The target is a KTSC domain-containing protein from Flavobacteriales, possibly just one domain of it: MTRIITDYLLEWNISSKSGKIILKFTSAGSEEIMEDLDYETFTALANVLGKGKAKYDSNDNSIYNVAP

The starting binder is a 120-residue nanobody: QVQLQESGGGSVQAGGSLRLSCVASGSIEIFNAMDWYRQAPGKQRELVAGILSDGLSDYGDFVKGRFTISRDNAKNTVYLQMDSLKPEDTAVYYCAARRKREELKWDDYWGHGTQVTVSS

Modelled complex:
Amino acid sequence: MTRIITDYLLEWNISSKSGKIILKFTSAGSEEIMEDLDYETFTALANVLGKGKAKYDSNDNSIYNVAP
Amino acid sequence: QVQLQESGGGSVQAGGSLRLSCVASGSIEIFNAMDWYRQAPGKQRELVAGILSDGLSDYGDFVKGRFTISRDNAKNTVYLQMDSLKPEDTAVYYCAARRKREELKWDDYWGHGTQVTVSS
């Protein structure tokens, strides 16, 4: 299933050197939380999310940008 | 106070069509997202379709191109055009709306549901 990401939070913990990303969707009351992300994964995902609107595909666990 | 009211449900023969509507009242602000969910007896509630204020939409995998979500921001209304209906589409269909209050703080509103029954 693909879901439109309506909001997100990026959080980097300086002490543990790990990232956390919270995704919100069109689906009311649902979210996806990714924790303990290493620097490479965190920065790659932050870059995708920062470029524009994105979707999350739970079947292949991917985040990708979409045109408006 | 925001209220969501679904309409357009009812009984239809397999292969038929229905158009659901959901009107939001009690707010003049445009909602960030509006969705349709459904719940059949004994099953978990599942996303049917969602749409953002700019028209970007997503669908549950079971839809397979049979349903189309749309919205009219001026009327605070979301629609679900349901075509090629099957008996397994029988469920209570719920409208939902989401509004962002601040970072990661979202208000969720739910309608009361409308019954859709598809007979073979």
């Amino acid at each position: 299933m693909t879901r439109i990401i309506t909001d997100y939070l990026l959080e980097w913990n300086i002490s543990s050197k790990s990232g956390k990303i919270i995704l919100k969707f069109t689906s009311a009351g649902s979210e996806e939380i990714m924790e303990d992300l290493d620097y490479e994964t965190f920065t790659a995902l932050a870059n995708v999310l920062g470029k524009g609107k994105a979707k999350y595909d739970s079947n292949d666990n991917s985040i990708y940008n979409v045109a408006p | 106070q925001v209220q969501l009211q679904e309409s357009g449900g009812g009984s239809v023969q397999a292969g038929g069509s229905l158009r659901l509507s959901c009107v939001a009242s009690g707010s003049i602000e445009i909602f960030n997202a509006m969705d349709w969910y459904r719940q059949a007896p004994g099953k978990q509630r599942e996303l049917v379709a969602g749409i953002l204020s700019d028209g970007l939409s997503d669908y549950g995998d079971f839809v397979k191109g049979r349903f189309t979500i749309s919205r009219d921001n001026a009327k605070n209304t979301v629609y679900l055009q349901m075509d090629s209906l099957k008996p397994e589409d029988t469920a209570v269909y719920y409208c939902a709306a989401r509004r962002k209050r601040e970072e990661l703080k979202w208000d969720d509103y739910w309608g009361h549901g409308t019954q859709v029954t598809v007979s073979s």

The site comprises target strand residues T2, R3, I4, T6, D7, Y8, L9, I22 and K24, and loop residues M1, T26, S27, A28, K53, V66, A67 and P68. Both chains are numbered sequentially, without an antibody numbering scheme. Every structure, and every gain, loss or tie in binding, is a computed estimate rather than a measurement.

Substitutions are always in the binder, and each round builds on the running best. At first that is the starting nanobody, which cannot be placed reliably on the target.

## Round 1

D54S in CDR2 and D108F in CDR3 replace two aspartates with no known contacts. Would they tighten or loosen the grip on the target?

Loosen it, by prediction. The variant has no reliable placement either, so contacts cannot explain the drop.

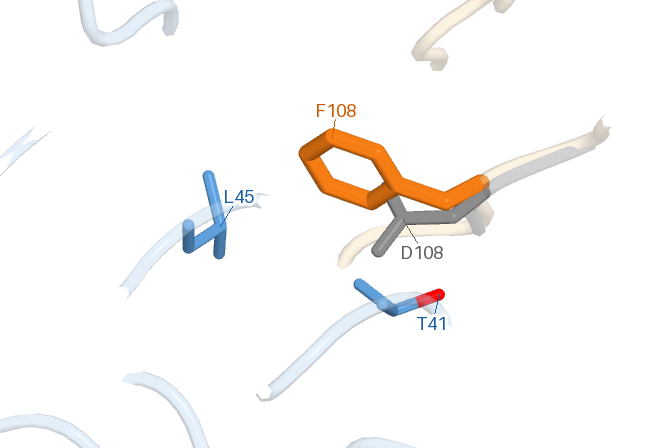
D108F near target T41 and L45, with the old binder laid onto the new pose; in close-ups the old side chain is gray, the new one orange and the target's residues blue. In every panel, a dashed line is a polar contact in that particular model; the discussion ignores those that don't recur across predictions.

## Round 2

L56W and S57W put tryptophans at neighboring CDR2 positions with no established partners. Is this variant worth pursuing for binding?

No, it is predicted to bind worse. Tryptophan offers a broad surface to bury, but no dependable binding mode emerges to use it.

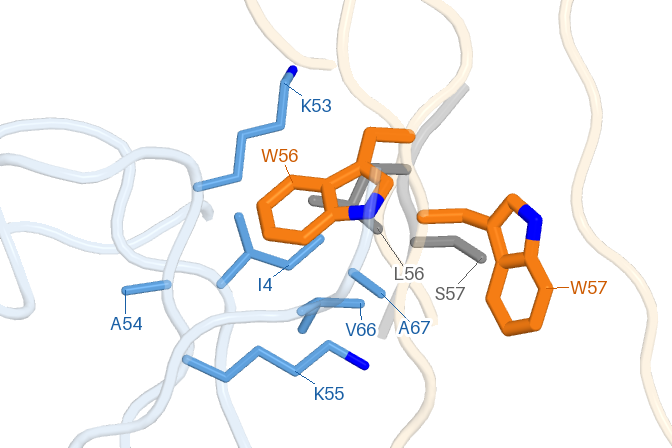
L56W and S57W with target I4, K53, V66 and A67.

## Round 3

D108P alone replaces the CDR3 aspartate, whose contacts are still unknown. Would this be a stronger or a weaker candidate?

Weaker, the prediction suggests. Proline restricts the backbone and removes its amide hydrogen, which may not suit this loop, though the docking is too uncertain to tell.

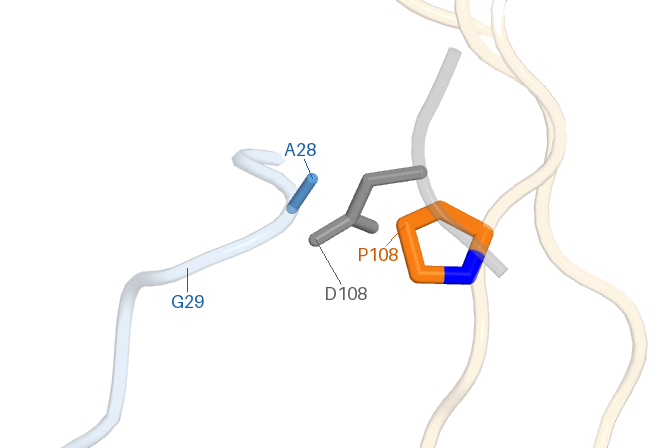
D108P with target A28 and G29.

## Round 4

G50Y adds a ring in CDR2, and R98T removes a positive charge in CDR3. Neither old residue has an assignable contact. What happens to affinity?

Predicted affinity holds about steady, and the placement stays unresolved. The starting nanobody remains the running best.

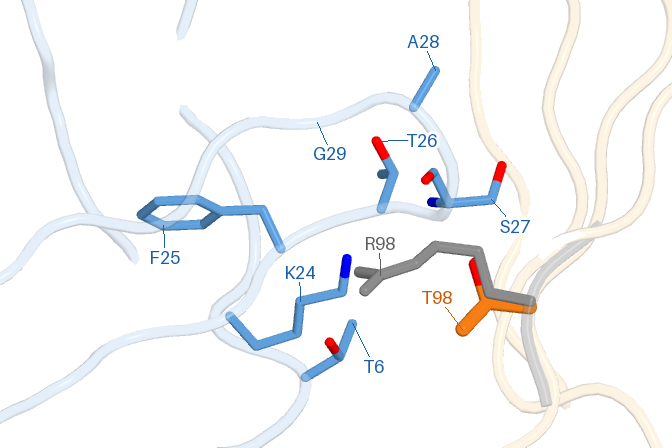
R98T with target T6 and the stretch from K24 to G29.

## Round 5

D35E in CDR1, S57I in CDR2 and E103T in CDR3 change three residues with no known partners. Would they tighten or loosen the grip?

Tighten it, in the model, and all three are carried forward. A credible complex now appears: E35 rests against target T26, I57 grazes I4, and T103 lies against L9. Threonine's methyl group plausibly suits a leucine neighbor better than a charged glutamate does, but no single substitution can be given the credit.

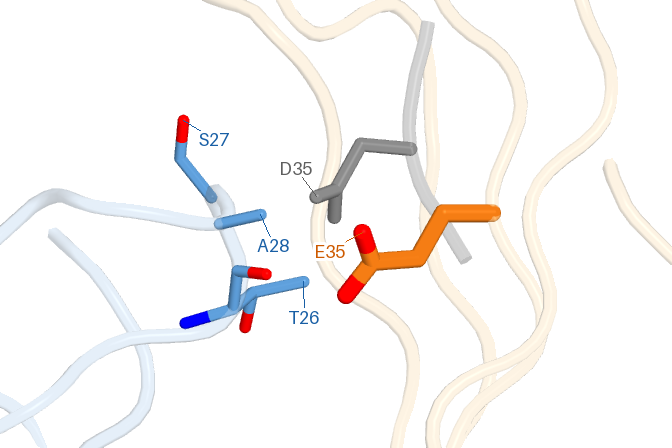
D35E with target T26, S27 and A28.

## Round 6

R98H and W106H both alter CDR3. R98 hydrogen-bonds to the backbone of target F25 and T26 and touches A28, while W106 lies against T6 and D7 and hydrogen-bonds to D7. Is the variant worth pursuing?

No, its predicted binding is worse, and it no longer docks convincingly. Histidine has less reach than arginine and less surface than tryptophan, so either change could be responsible.

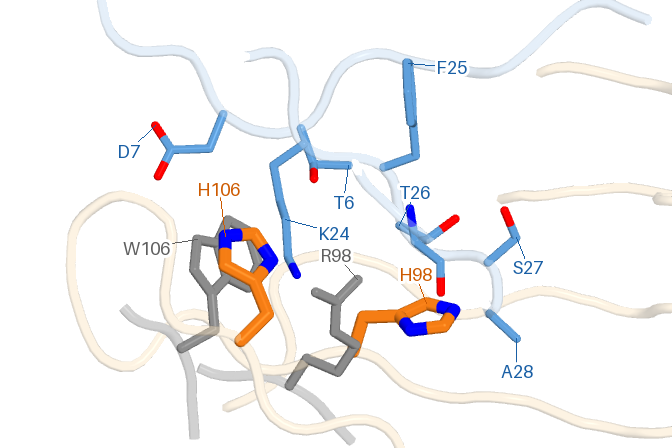
R98H and W106H with target T6, D7, F25, T26 and A28.

## Round 7

L56Y replaces a leucine that touches target K53. R98E reverses the charge of the arginine bonded to the F25 and T26 backbone. Would this be a stronger or a weaker candidate?

Stronger, by prediction, and it becomes the running best. Y56 spreads across target I4, K53 and V66. E98 forms a salt bridge with K24, packs against T26 and S27, and hydrogen-bonds to the side chain and backbone of S27.

Elsewhere, binder E35 gains a hydrogen bond to S27 and Y37 gains bonds to T26 and S27, while L47 leaves those two residues and L52 leaves T6. An acid facing a lysine and a ring covering nonpolar surface are both likely contributors, but their effects are not separated.

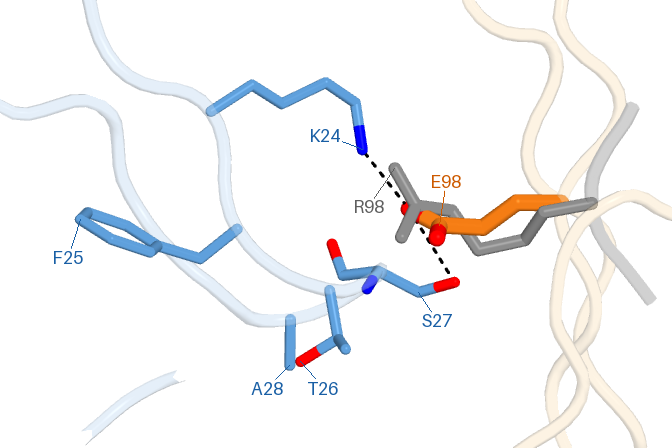
R98E with target K24, T26, S27 and A28.

## Round 8

E35H replaces the glutamate that touches target T26 and hydrogen-bonds to S27. W106N replaces the tryptophan that covers T6, D7 and K24 and bonds to D7. What happens to affinity?

Predicted affinity falls sharply, and the binding mode becomes uncertain. Asparagine can donate a hydrogen bond but probably cannot replace the broad indole ring. The change at position 35 may also contribute.

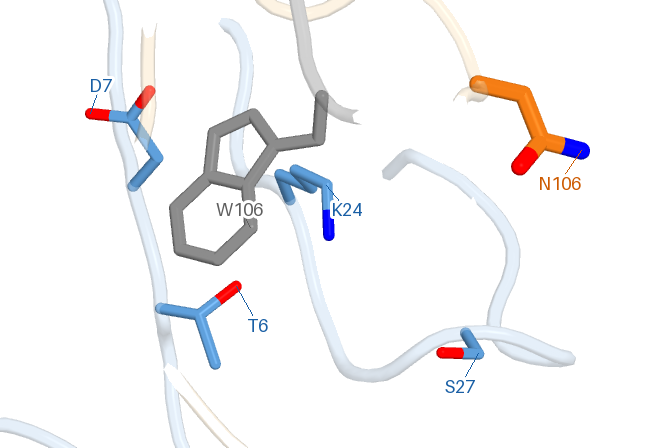
W106N with target T6, D7, K24 and S27, the variant laid onto the earlier design's pose.

## Round 9

A97I enlarges a CDR3 alanine that only brushes target S27. Would it tighten or loosen the grip?

Loosen it, according to the model. I97 makes no lasting contact with the target. Its branched bulk may disturb the base of the loop, though the contacts do not show a cause.

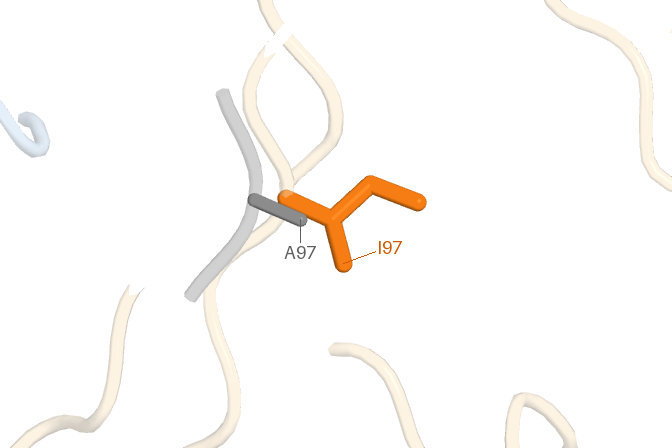
A97I, with no target residue close enough to be drawn.

## Round 10

E35T shortens the residue beside target T26 and S27, and W106L puts an aliphatic side chain in place of the ring over T6, D7 and K24. Is this variant worth pursuing?

No, it is predicted to bind far worse and has no trustworthy placement. Leucine is hydrophobic but lacks tryptophan's flat face and hydrogen-bond donor. Every replacement of W106 so far accompanies a decline, which suggests it matters, although each comes with a second substitution.

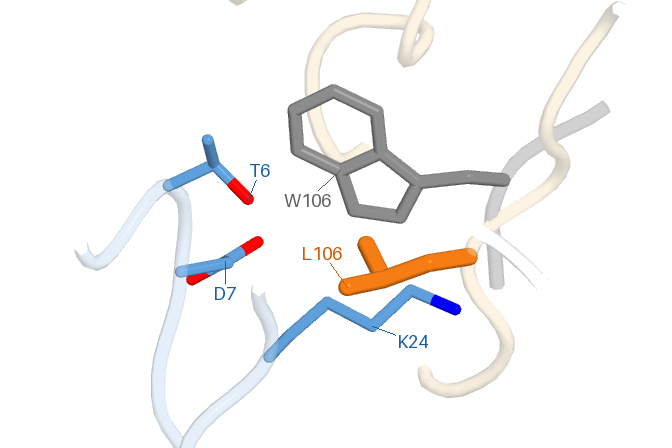
W106L with target T6, D7 and K24.

## Round 11

L52F enlarges a leucine touching target K53, Y56L removes the ring on I4, K53 and V66, and A97G trims the alanine near S27. Would this be a stronger or a weaker candidate?

Weaker, the model suggests. F52 contacts I4 and T6 instead of K53, L56 touches K53 and P68, and G97 has no stable partner. Binder L47 and D58 pick up T26 and I4, respectively. Losing the tyrosine's coverage may outweigh these additions, but either of the other substitutions could share the blame.

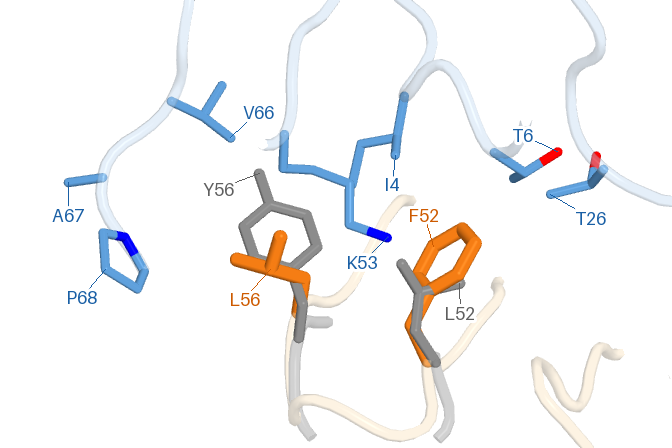
Y56L and L52F with target I4, T6, K53, V66 and P68.

## Round 12

L104T changes a CDR3 leucine that nestles against target D7, Y8, L9 and I22 while its backbone hydrogen-bonds to D7. What happens to affinity?

Computed affinity falls steeply, and the complex can no longer be modelled with confidence. This substitution stands alone, so it points directly to position 104. Threonine is shorter, more polar and branched next to the backbone, and probably fits this largely hydrophobic patch poorly.

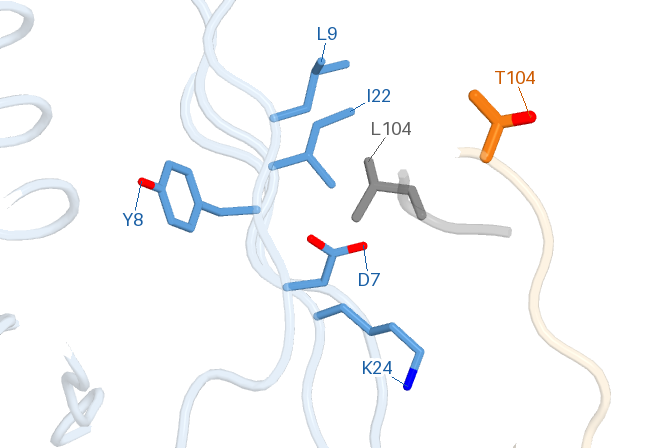
L104T with target D7, Y8, L9 and I22, the variant laid onto the earlier design's pose.

## Round 13

A33S changes a CDR1 residue with no persistent target contact, and D108V replaces an aspartate resting on target S27. Would they tighten or loosen the grip?

Tighten it, by prediction, and both join the running best. S33 makes no steady contact either, while V108 settles against A28. Binder D58 gains a hydrogen bond to T26, E98 reaches A28, and K100 meets D7. The hydrogen bonds that E35 and Y37 made to T26 or S27 are lost.

A small nonpolar side chain plausibly suits the alanine's methyl group, though S33 could help indirectly. The earlier phenylalanine and proline at 108 were tried in a binder with no settled placement, so they make poor comparisons.

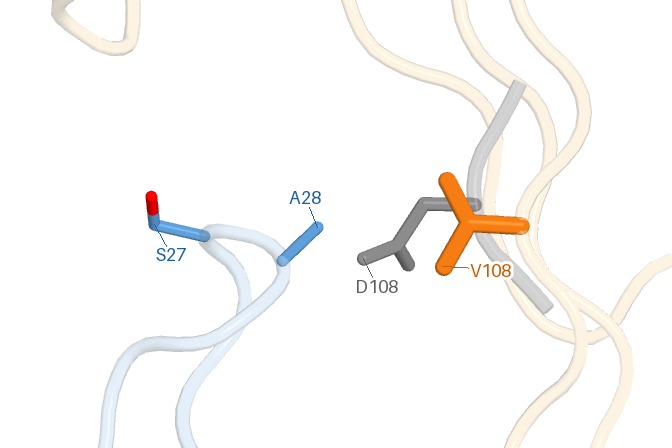
D108V with target S27 and A28.

## Round 14

L104W enlarges the leucine that now contacts target D7, L9 and I22 and bonds to D7 through its backbone. Is the variant worth pursuing?

No, its predicted binding is much worse. W104 touches more of the target, adding Y8 and K24, but the backbone hydrogen bond disappears. So do the D58 bond to T26 and the contacts of E98 with A28 and K100 with D7. Binder Y37 regains a bond to the S27 backbone and D58 pairs with target K55, evidently without compensating.

The large ring probably pushes the binder out of position. Taken with L104T, this suggests the patch needs leucine's size and shape as well as its hydrophobicity.

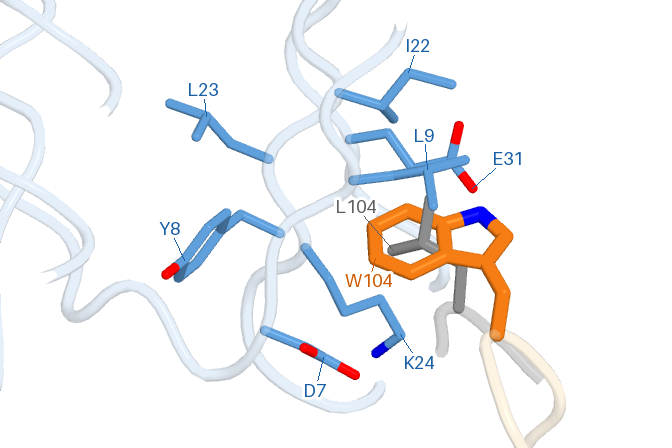
L104W with target D7, Y8, L9, I22 and K24.

## Round 15

N32D places a negative charge on a CDR1 residue that has no regular contact with the target. Would this be a stronger or a weaker candidate?

Stronger, the prediction indicates, and it becomes the running best. D32 also stays clear of the target, so contacts do not explain the gain. An effect on loop shape or overall charge is possible.

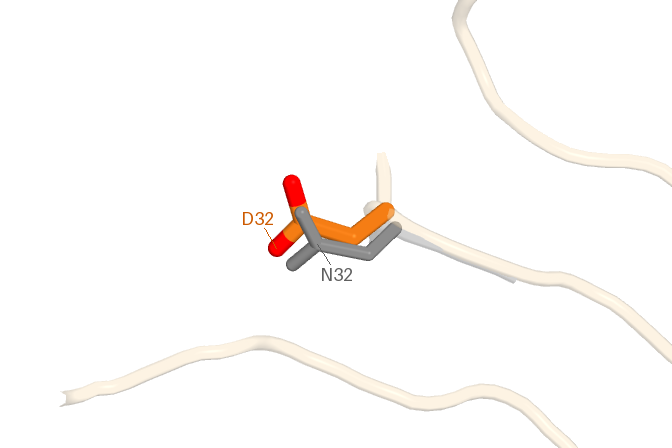
N32D, with no target residue near enough to be drawn.

## Round 16

Y56D replaces the ring now spanning target K53, V66, A67 and P68. K100N replaces a lysine that packs against D7 and forms a salt bridge with it. What happens to affinity?

Predicted affinity falls. D56 makes a salt bridge with K53 but gives up the other three residues, and N100 only skims D7. Binder L52 shifts from K53 to I4, D61 reaches M1, and L104 loses a contact with Y8. The new charge pair probably cannot repay the loss of both nonpolar coverage and the D7 salt bridge.

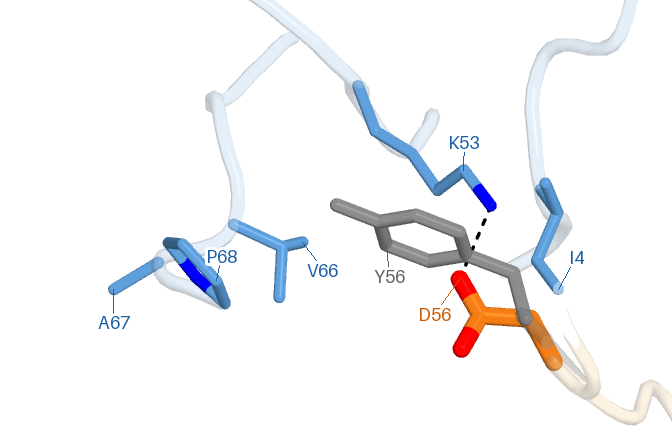
Y56D with target K53, V66, A67 and P68.

## Round 17

L52D puts a charge where leucine touches target T6 and K53. Y56F removes the hydroxyl from the ring over K53 and V66 to P68. E98T replaces the glutamate that pairs with K24 and touches A28. Would they tighten or loosen the grip?

Loosen it greatly, in the model, leaving no reliable placement. Losing the K24 salt bridge and putting an acid at a packing position are plausible causes. Y56F is the mildest change chemically, but its own effect is unknown.

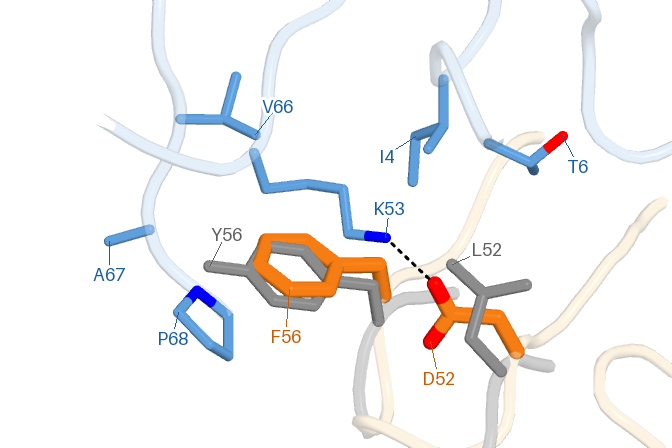
Y56F and L52D with target T6, K53, V66, A67 and P68.

## What the target wants

The overall best is the design from round 15: QVQLQESGGGSVQAGGSLRLSCVASGSIEIFDSMEWYRQAPGKQRELVAGILSDGYIDYGDFVKGRFTISRDNAKNTVYLQMDSLKPEDTAVYYCAAERKRETLKWDVYWGHGTQVTVSS

It carries N32D, A33S, D35E, L56Y, S57I, R98E, E103T and D108V. It is predicted to bind far better than the starting nanobody, with a confidently modelled interface.

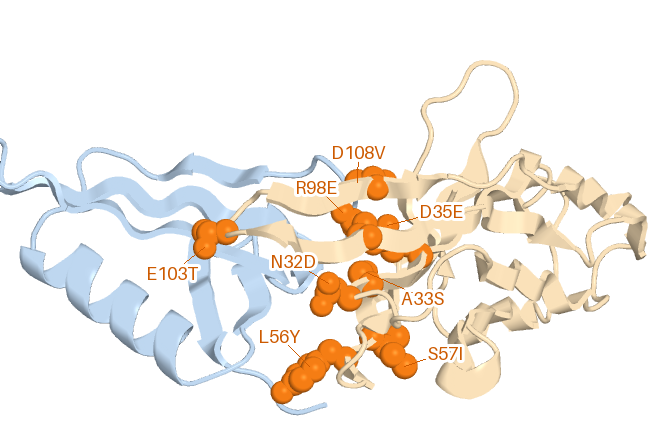
The whole final complex, with the target pale blue, the binder pale orange and the side chains that differ from the start as orange spheres.

The predictions favor a CDR3 that combines close packing with complementary charges. The clearest preference is for leucine at binder position 104, against target D7, Y8, L9 and I22, with its backbone bonded to D7. Less directly, they favor tryptophan at 106 over T6, D7 and K24, an acid at 98 for K24, and a lysine at 100 for D7. Compact side chains complete the loop, with T103 on L9 and V108 on A28.

In CDR2, they favor tyrosine at 56 across target K53 and V66 to P68, and leucine at 52 against T6 and K53. Binder D54 forms a salt bridge with K53, D58 hydrogen-bonds to T26 and the I4 backbone, and the Y59 backbone bonds to R3. Framework residues Y37 and L47 cover the target's T26 to A28 loop. Aspartate at 32 is favored without any steady contact.

The predictions argue against threonine or tryptophan at 104 and isoleucine at 97, each tested alone. Evidence from combined substitutions also discourages shrinking W106, removing the ring at 56, putting an acid at 52, or giving up the charges at 98 and 100. Extra bulk or a new salt bridge is a poor trade when it costs the packing and hydrogen bonds already in place.